Reshaping a minibinder against the PUA domain of NIP7

An exposed beta sheet poses an awkward chemical problem. Where its strands carry glycine, a binder must lie almost directly on backbone, while next door it must leave room for valines and aromatic rings. Around the edge, asparagines and tyrosine hydroxyls need hydrogen bond partners if they lose their water. The site considered here has all these features. It lies on the PUA domain of the 60S ribosome subunit biogenesis protein NIP7 homolog from Dictyostelium discoideum.

Target sequence: KYKVWVKPSSEMSWMYGNNLLKAGLGRITEDTPANQGVVLFSMNDVPIGFGVTSKSTHECRKLDPQALVVYHYGDVG

The starting binder, with 83 residues and three helices: SSSSSSSSGEEFAAFARRNGRRDPDEFFSKEFARGAIRLFRRSLRRYLREGDPALRRSIRILRRLIRIAERILRRLEERERNQ

Here is the predicted structure of the unmutated complex.
């Protein structure tokens, strides 16, 4: 339901388990709440993971490029 | 303890505690986990039907995502049973 799209420049970083920063945020669904579980996609609409938003859609648009926007939920060893 | 305990994982755990959660799994509902499983399985079936070699990596990713989402759902169900 709530979705986040990751820019190509940040796909590798995300795939290695790093959190998503504002600079790597391509798109986000309207009215996504903060602290919300989301599915992340590449800009080609391929699912690449899921995580939890740190800020709402509105807040994400105001953040500095280095601010964290989605926490990576990944496999732990 | 090599890679899985990176600083990003510690940040997420701290974020969860600040928001009244025991761990990051609690940010997800059972409904979210079930919906994610349905989405990933639909995408997986579609990609397998297409048979495009370029989708091999995406198929692998989807299989992993399904396993993770199923684990989250099981853990949430276990927590409800233990309450």
């Amino acid at each position: 339901k709530y979705k986040v799209w990751v820019k190509p420049s940040s796909e590798m970083s995300w795939m290695y388990g790093n959190n998503l920063l504002k600079a790597g945020l391509g798109r986000i669904t309207e009215d996504t709440p903060a602290n919300q579980g989301v599915v992340l996609f590449s800009m080609n609409d391929v699912p690449i993971g899921f995580g939890v938003t740190s800020k709402s859609t509105h807040e994400c648009r105001k953040l500095d490029p280095q601010a964290l926007v989605v926490y990576h939920y990944g496999d732990v060893g | 303890s090599s890679s899985s305990s990176s600083s990003s994982g510690e940040e997420f755990a701290a974020f969860a505690r600040r928001n009244g959660r025991r761990d990051p799994d609690e940010f997800f509902s059972k409904e979210f986990a079930r919906g994610a499983i349905r989405l990933f399985r639909r995408s997986l079936r579609r990609y397998l039907r297409e048979g495009d070699p370029a989708l091999r990596r995406s198929i692998r990713i989807l299989r992993r995502l399904i396993r993770i989402a199923e684990r989250i759902l099981r853990r949430l169900e276990e927590r409800e049973r233990n309450q």

Nothing here has been measured, and every structure and outcome comes from a computational prediction. Each candidate is made from the best design so far, called the reference, and compared with it. Target residues are always labelled as such, and all others belong to the binder.

The first candidate combines N19S, F40M and S43V. In helix 1, N19 hydrogen bonds to target N35. In helix 2, F40 lies against target V39, P47 and F50, while S43 grazes that proline. Computed binding is about unchanged, and the reference stays. S19 loses the hydrogen bond and M40 no longer reaches target V39, though a new contact between F15 and target V52 may compensate.

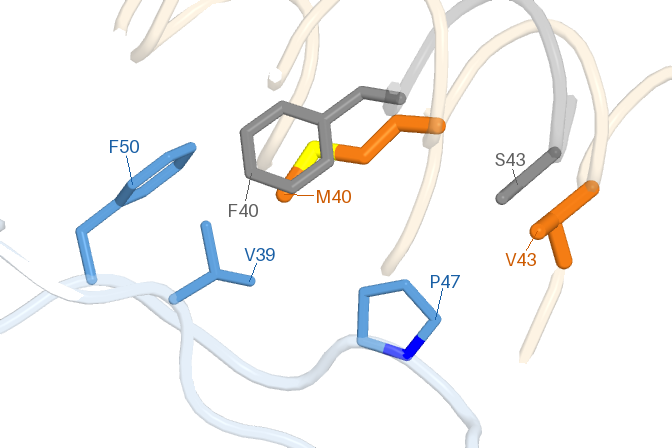
F40M and S43V near target V39, P47 and F50, with old side chains in gray, new ones in orange and target residues in blue. These views use one predicted model apiece and draw its polar contacts as dashes; the text follows the consensus of the predictions, so the two can differ.

E11Q removes the charge from a helix 1 residue that hydrogen bonds to target N19. It makes no appreciable difference to the prediction and is not kept. Glutamine bonds to the same partner, which suggests that the contact needs a polar group but not a charge.

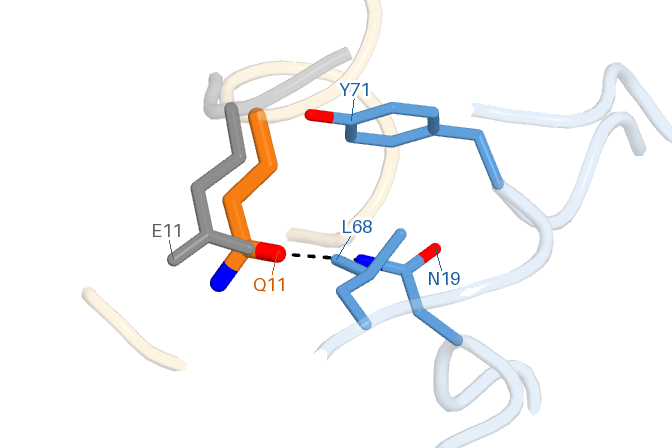
E11Q beside target N19, L68 and Y71.

F15N puts a small amide in place of a helix 1 ring that rests on target N35, S54 and Y71. Computed binding holds level, so F15 stays. The asparagine still touches target Y71 and adds a hydrogen bond to target N35, plausibly offsetting the lost packing.

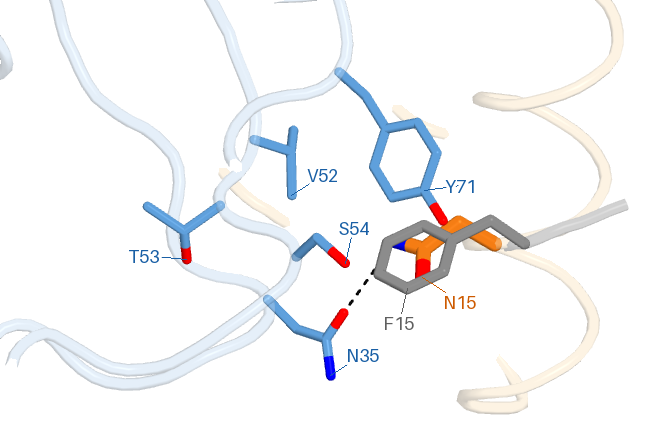
F15N among target N35, V52, S54 and Y71.

The next candidate joins F15Y, at that same ring, with D25L and R71Y. Loop residue D25 touches and hydrogen bonds to target Y73, and R71 in helix 3 forms a salt bridge with target D75. Computed binding goes down sharply. The binder shifts, and none of the new side chains holds a steady contact. Removing polar links from separate parts of the interface is a likely cause, but the substitutions cannot be judged individually.

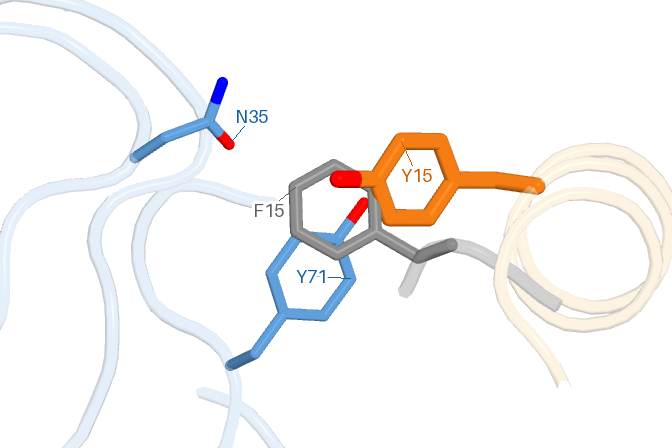
F15Y near target N35 and Y71, with the old binder overlaid on the new pose.

F15H, R18M and P24L come together. Besides the F15 ring, they replace a helix 1 arginine that brushes target Y71 and a loop proline that sits on target Y73. The set is expected to hurt. L24 reaches target V52 and Y73, but H15 and M18 have no lasting contacts, and E11 and F12 lose some of theirs. Helix 1 appears to be less well seated.

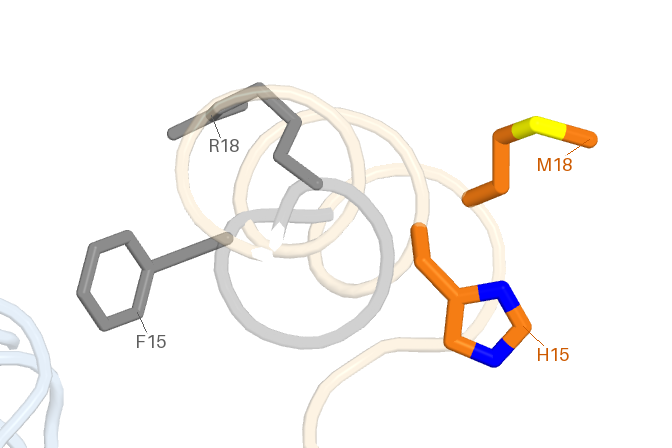
F15H and R18M, with the old binder overlaid on the new pose and no target residue near enough to draw.

S3N changes a residue in the N-terminal tail with no stable partner, while F12L shrinks a helix 1 residue lying against target V52, Y71, H72 and Y73. Computed binding goes up, and this candidate becomes the reference. L12 keeps all those neighbours except the histidine. Elsewhere, R18 gains a hydrogen bond to target Y71, and the F27 backbone bonds to that of target G37. Since N3 remains free, the leucine may be letting the binder settle more comfortably, although it is not tested alone.

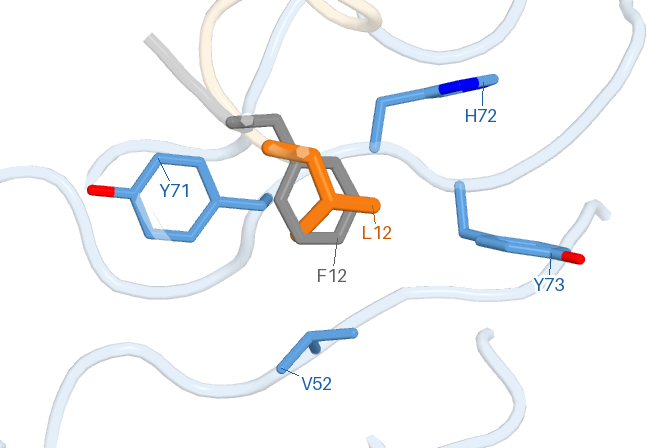
F12L against target V52, Y71, H72 and Y73.

F15W and F27M alter two rings that flank target N35. F15 also touches target Y71, and F27, in the loop, touches target V52 as well as making its backbone bond. The prediction is essentially unmoved, and neither is adopted. W15 hydrogen bonds to target N35 and reaches target S54, but the bonds from R18 and the residue 27 backbone disappear, so gains and losses may cancel.

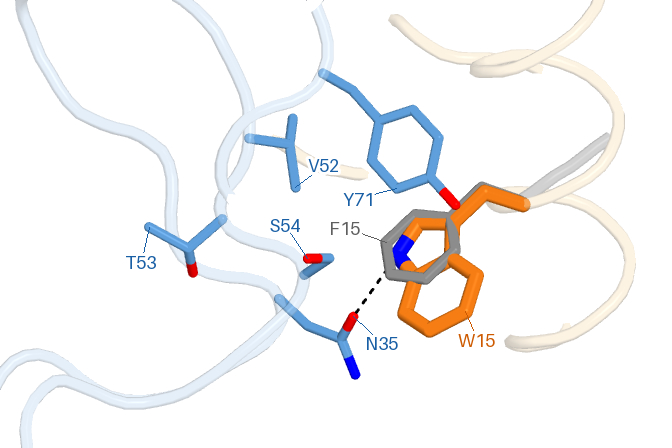
F15W among target N35, V52, S54 and Y71.

A36P and F40M in helix 2, with A69L in helix 3, all replace residues in contact with target F50. Computed binding falls steeply. M40 and L69 still meet that ring, but P36 only skims target V39, and L39 leaves target F41. Proline lacks the backbone NH that a helix uses, so it may distort helix 2. F40M has already appeared in a neutral candidate, which points tentatively toward the proline or the bulkier residue at 69.

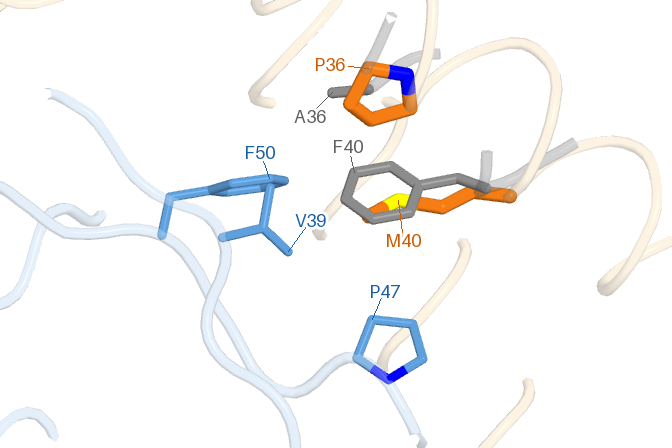
F40M and A36P near target V39, P47 and F50.

I61L moves the branch point of a helix 3 side chain that touches target M15. It is expected neither to help nor to hurt, and I61 remains. Leucine keeps that contact and adds target I48. Either aliphatic shape seems adequate, and an extra contact need not mean a better design.

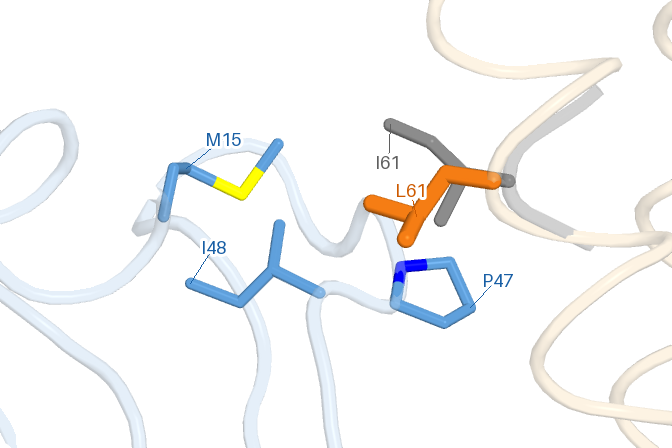
I61L beside target M15, P47 and I48.

Another candidate carries F15L, R21A and L65F. F15 rests on target N35 and Y71, loop residue R21 just reaches target N35, and L65 in helix 3 lies along target P47, I48, G49 and F50. A large drop in computed binding follows. L15 keeps the same partners, but A21 has none, F65 loses target P47, and R18 loses its hydrogen bond. A rigid ring may fit this strand less well than leucine, though the other substitutions could contribute.

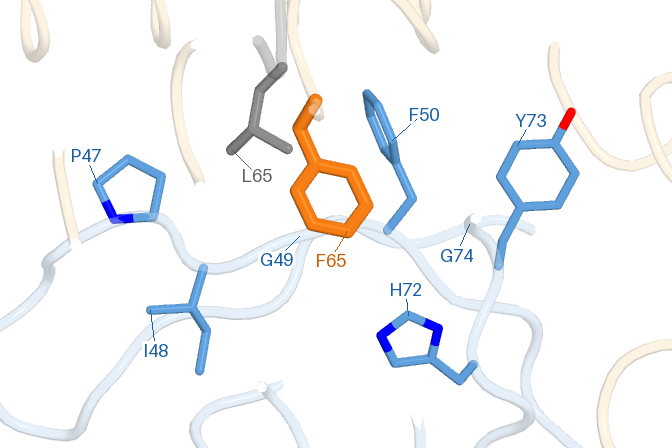
L65F over target P47, I48, G49 and F50.

I72V trims one carbon from a helix 3 residue that leans on target Y73. This is expected to help, and it enters the reference. Valine still touches the tyrosine, while F28, L39 and S43 gain contacts with target G51, V39 and P47, respectively. Other contacts are lost, including the F27 backbone bond. The smaller side chain probably allows a subtle reseating of the binder on the sheet.

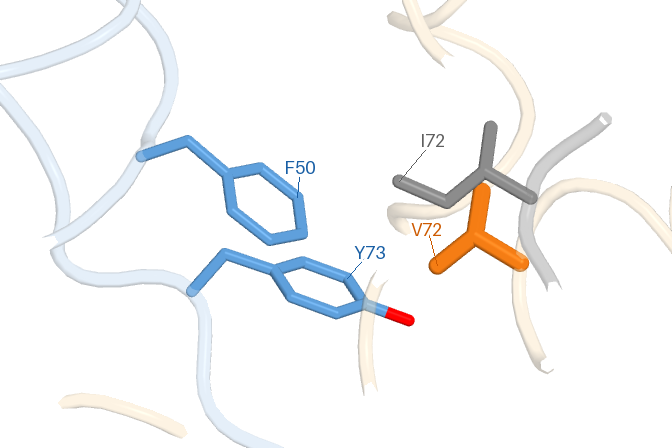
I72V beside target F50 and Y73.

E11Q returns, now with L39I and S58R. E11 bonds to target N19 and touches target Y71, L39 in helix 2 covers target V39 and F41, and S58 in helix 3 scarcely reaches target V46. Computed binding rises, and all three are carried forward. Q11 keeps the same partners, I39 adds target P47, and R58 lies against target V46, presumably using the hydrocarbon part of its long side chain. Because E11Q alone is neutral in the starting design, the added packing at 39 or 58 is the likelier explanation.

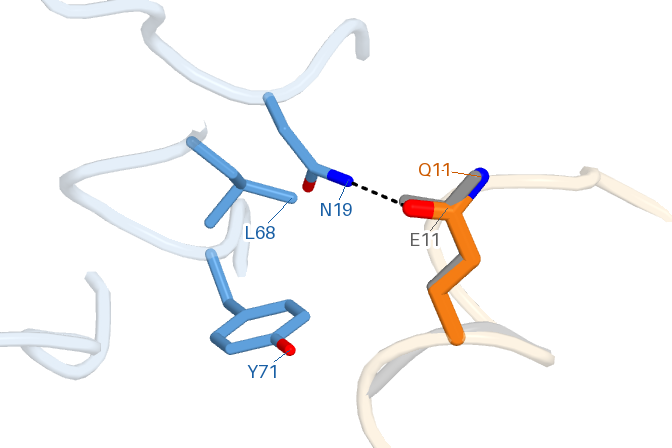
E11Q with target N19, L68 and Y71.

F28V shrinks a loop residue that spans target G37, F50, G51, V52 and Y73. Computed binding goes down. Valine makes only glancing contact with target G37 and Y73, and helix 3 loses some of its hold on that tyrosine. The two glycines probably leave a shallow hollow that a flat ring can fill and a short, branched side chain cannot.

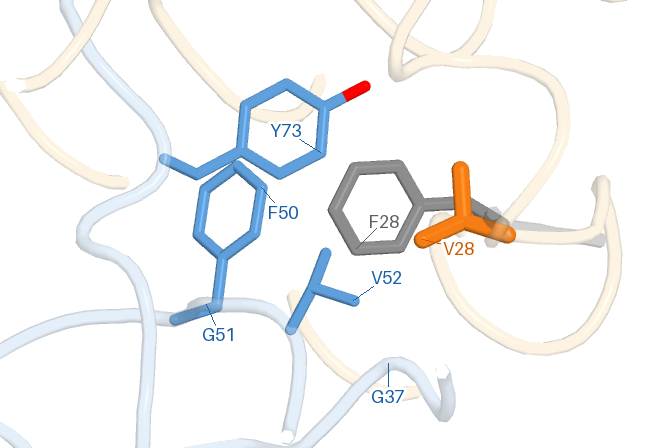
F28V over target G37, F50, G51, V52 and Y73.

In the same loop, P24Y and F27L replace the proline on target Y73 and the ring on target N35 and V52. The pair is expected to hurt badly. Y24 retains its partner and L27 keeps only target V52, but the whole binder shifts, and S8 and Q11 lose their hydrogen bonds. The loop may help to position helix 1, through the stiffness of proline, the packing of the ring, or both.

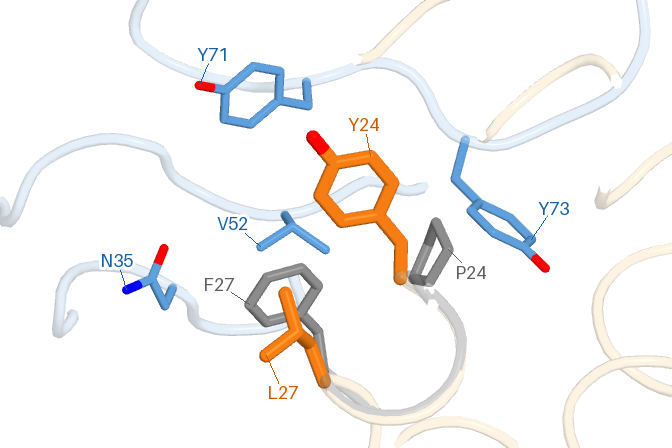
F27L and P24Y near target N35, V52, Y71 and Y73.

S8V, A36Y and R58K make one change in each helix. S8 hydrogen bonds to the backbone of target G17, A36 lightly touches target V39, and R58 rests on target V46. Here computed binding declines. Valine has no hydroxyl to keep the serine's bond. K58 holds its contact, while Y36 settles on target V39 and I39 loses both target V39 and F41. The missing bond and crowding along helix 2 are both plausible causes.

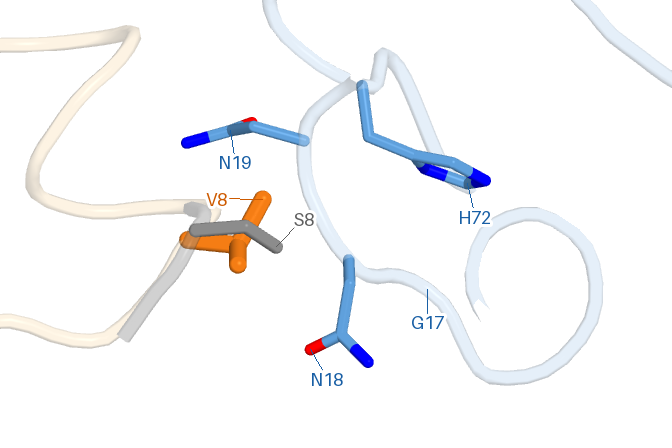
S8V beside target G17, N18, N19 and H72.

Q11Y is paired with R21T. Q11 bonds to target N19 and touches target Y71, whereas R21 has only a marginal contact with target N35. Computed binding is much lower. Y11 meets the same neighbours without the hydrogen bond, T21 has no steady partner, and P24 leaves target Y73. Glutamate and glutamine both make that bond, so its loss is a reasonable suspect, though R21 might also support the loop.

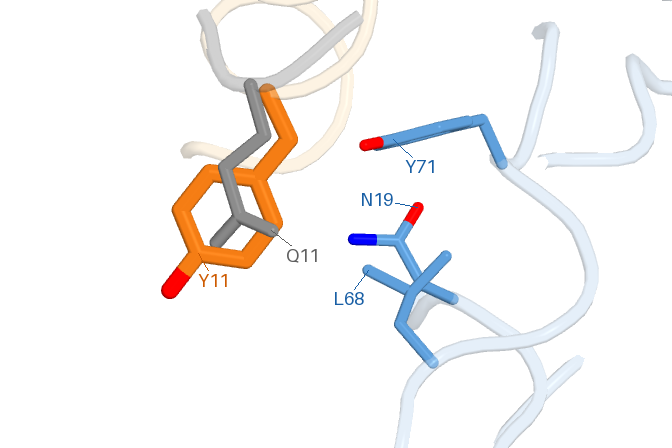
Q11Y beside target N19, L68 and Y71.

L12Y puts a ring back where leucine nestles among target V52, Y71 and Y73. By itself, it sends computed binding far down. Tyrosine touches the same residues, and although Q11 loses target Y71, the contacts do not explain so large an effect. Taken with the earlier F12L result, it suggests that a compact aliphatic group fits better than a ring, and burying a hydroxyl may add a further cost.

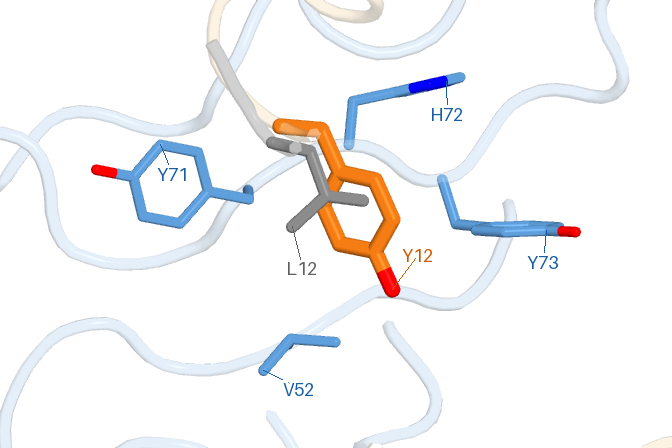
L12Y against target V52, Y71, H72 and Y73.

A36E places a longer, charged side chain where alanine grazes target V39. Computed binding stays about the same, and alanine is retained. E36 reaches target F50, while I39, F40 and A69 each give up a nearby contact. Position 36 apparently accepts a flexible side chain, so size alone is unlikely to explain the candidates containing proline or tyrosine there.

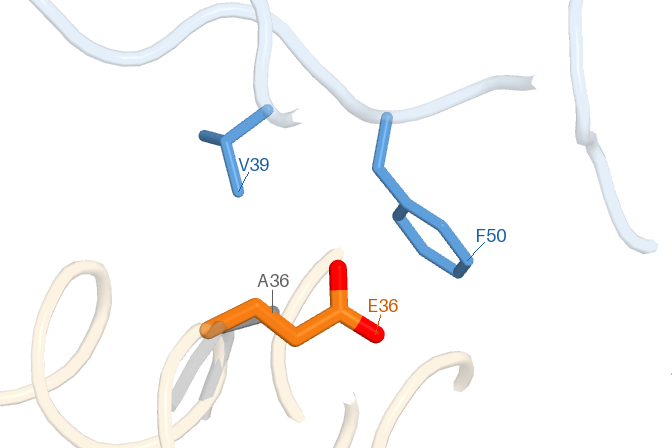
A36E near target V39 and F50.

S4V, N19Y and A69Q replace a free tail serine, the hydrogen bond partner of target N35, and an alanine against target F50. Together they are expected to hurt greatly. V4 stays free, Y19 loses the bond, and Q69 touches target F50 while V72 no longer does. Helix 2 loses contacts too. The first candidate gives up the same bond without net harm, so added bulk at 19 or 69 seems the more likely cause.

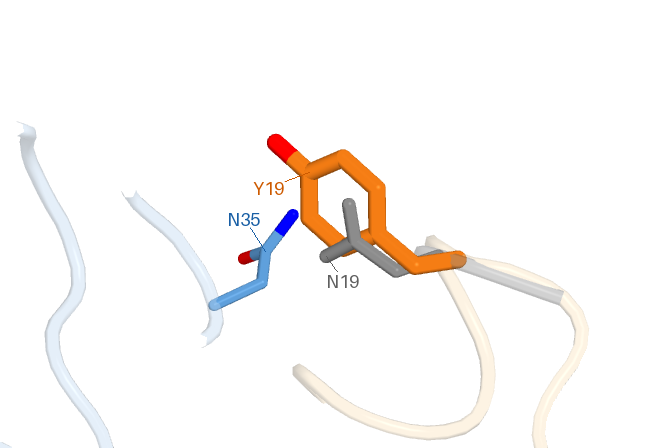
N19Y beside target N35.

The best design overall is the reference established by E11Q, L39I and S58R, which also inherits S3N, F12L and I72V. Its computed binding is far better than that of the starting design, and its interface is predicted with confidence.

Final sequence: SSNSSSSSGEQLAAFARRNGRRDPDEFFSKEFARGAIRIFRRSLRRYLREGDPALRRRIRILRRLIRIAERVLRRLEERERNQ

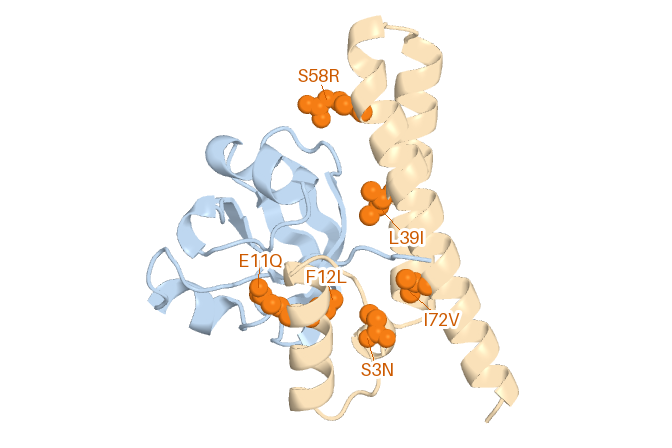
The final complex, with the target in pale blue, the binder in pale orange and the side chains that differ from the start as orange spheres.

For this target, the predictions favor a broad hydrophobic face, with rings over the flat parts of the sheet. F28 covers target G37 and G51, and has the most direct support as an aromatic position. F27, F32 and F40 extend that surface, with L65 along target I48 and G49. Against target Y71 and Y73, more compact aliphatic residues are preferred, namely leucine at 12 and valine at 72. Isoleucine at 39 and arginine at 58, introduced together, carry the packing out to target P47 and V46.

At the rim, the favored design keeps polar partners: S8 for the backbone of target G17, Q11 for target N19, R18 for target Y71, D25 and R75 for target Y73, and R71 for target D75. There is some latitude at 15, 36 and 61. The predictions argue most directly against tyrosine at 12 and valine at 28. With less certainty, since the substitutions come in groups, they also discourage proline within helix 2, larger residues at 65 or 69, replacing P24, and exchanging the rim's polar side chains for hydrophobic or aromatic ones.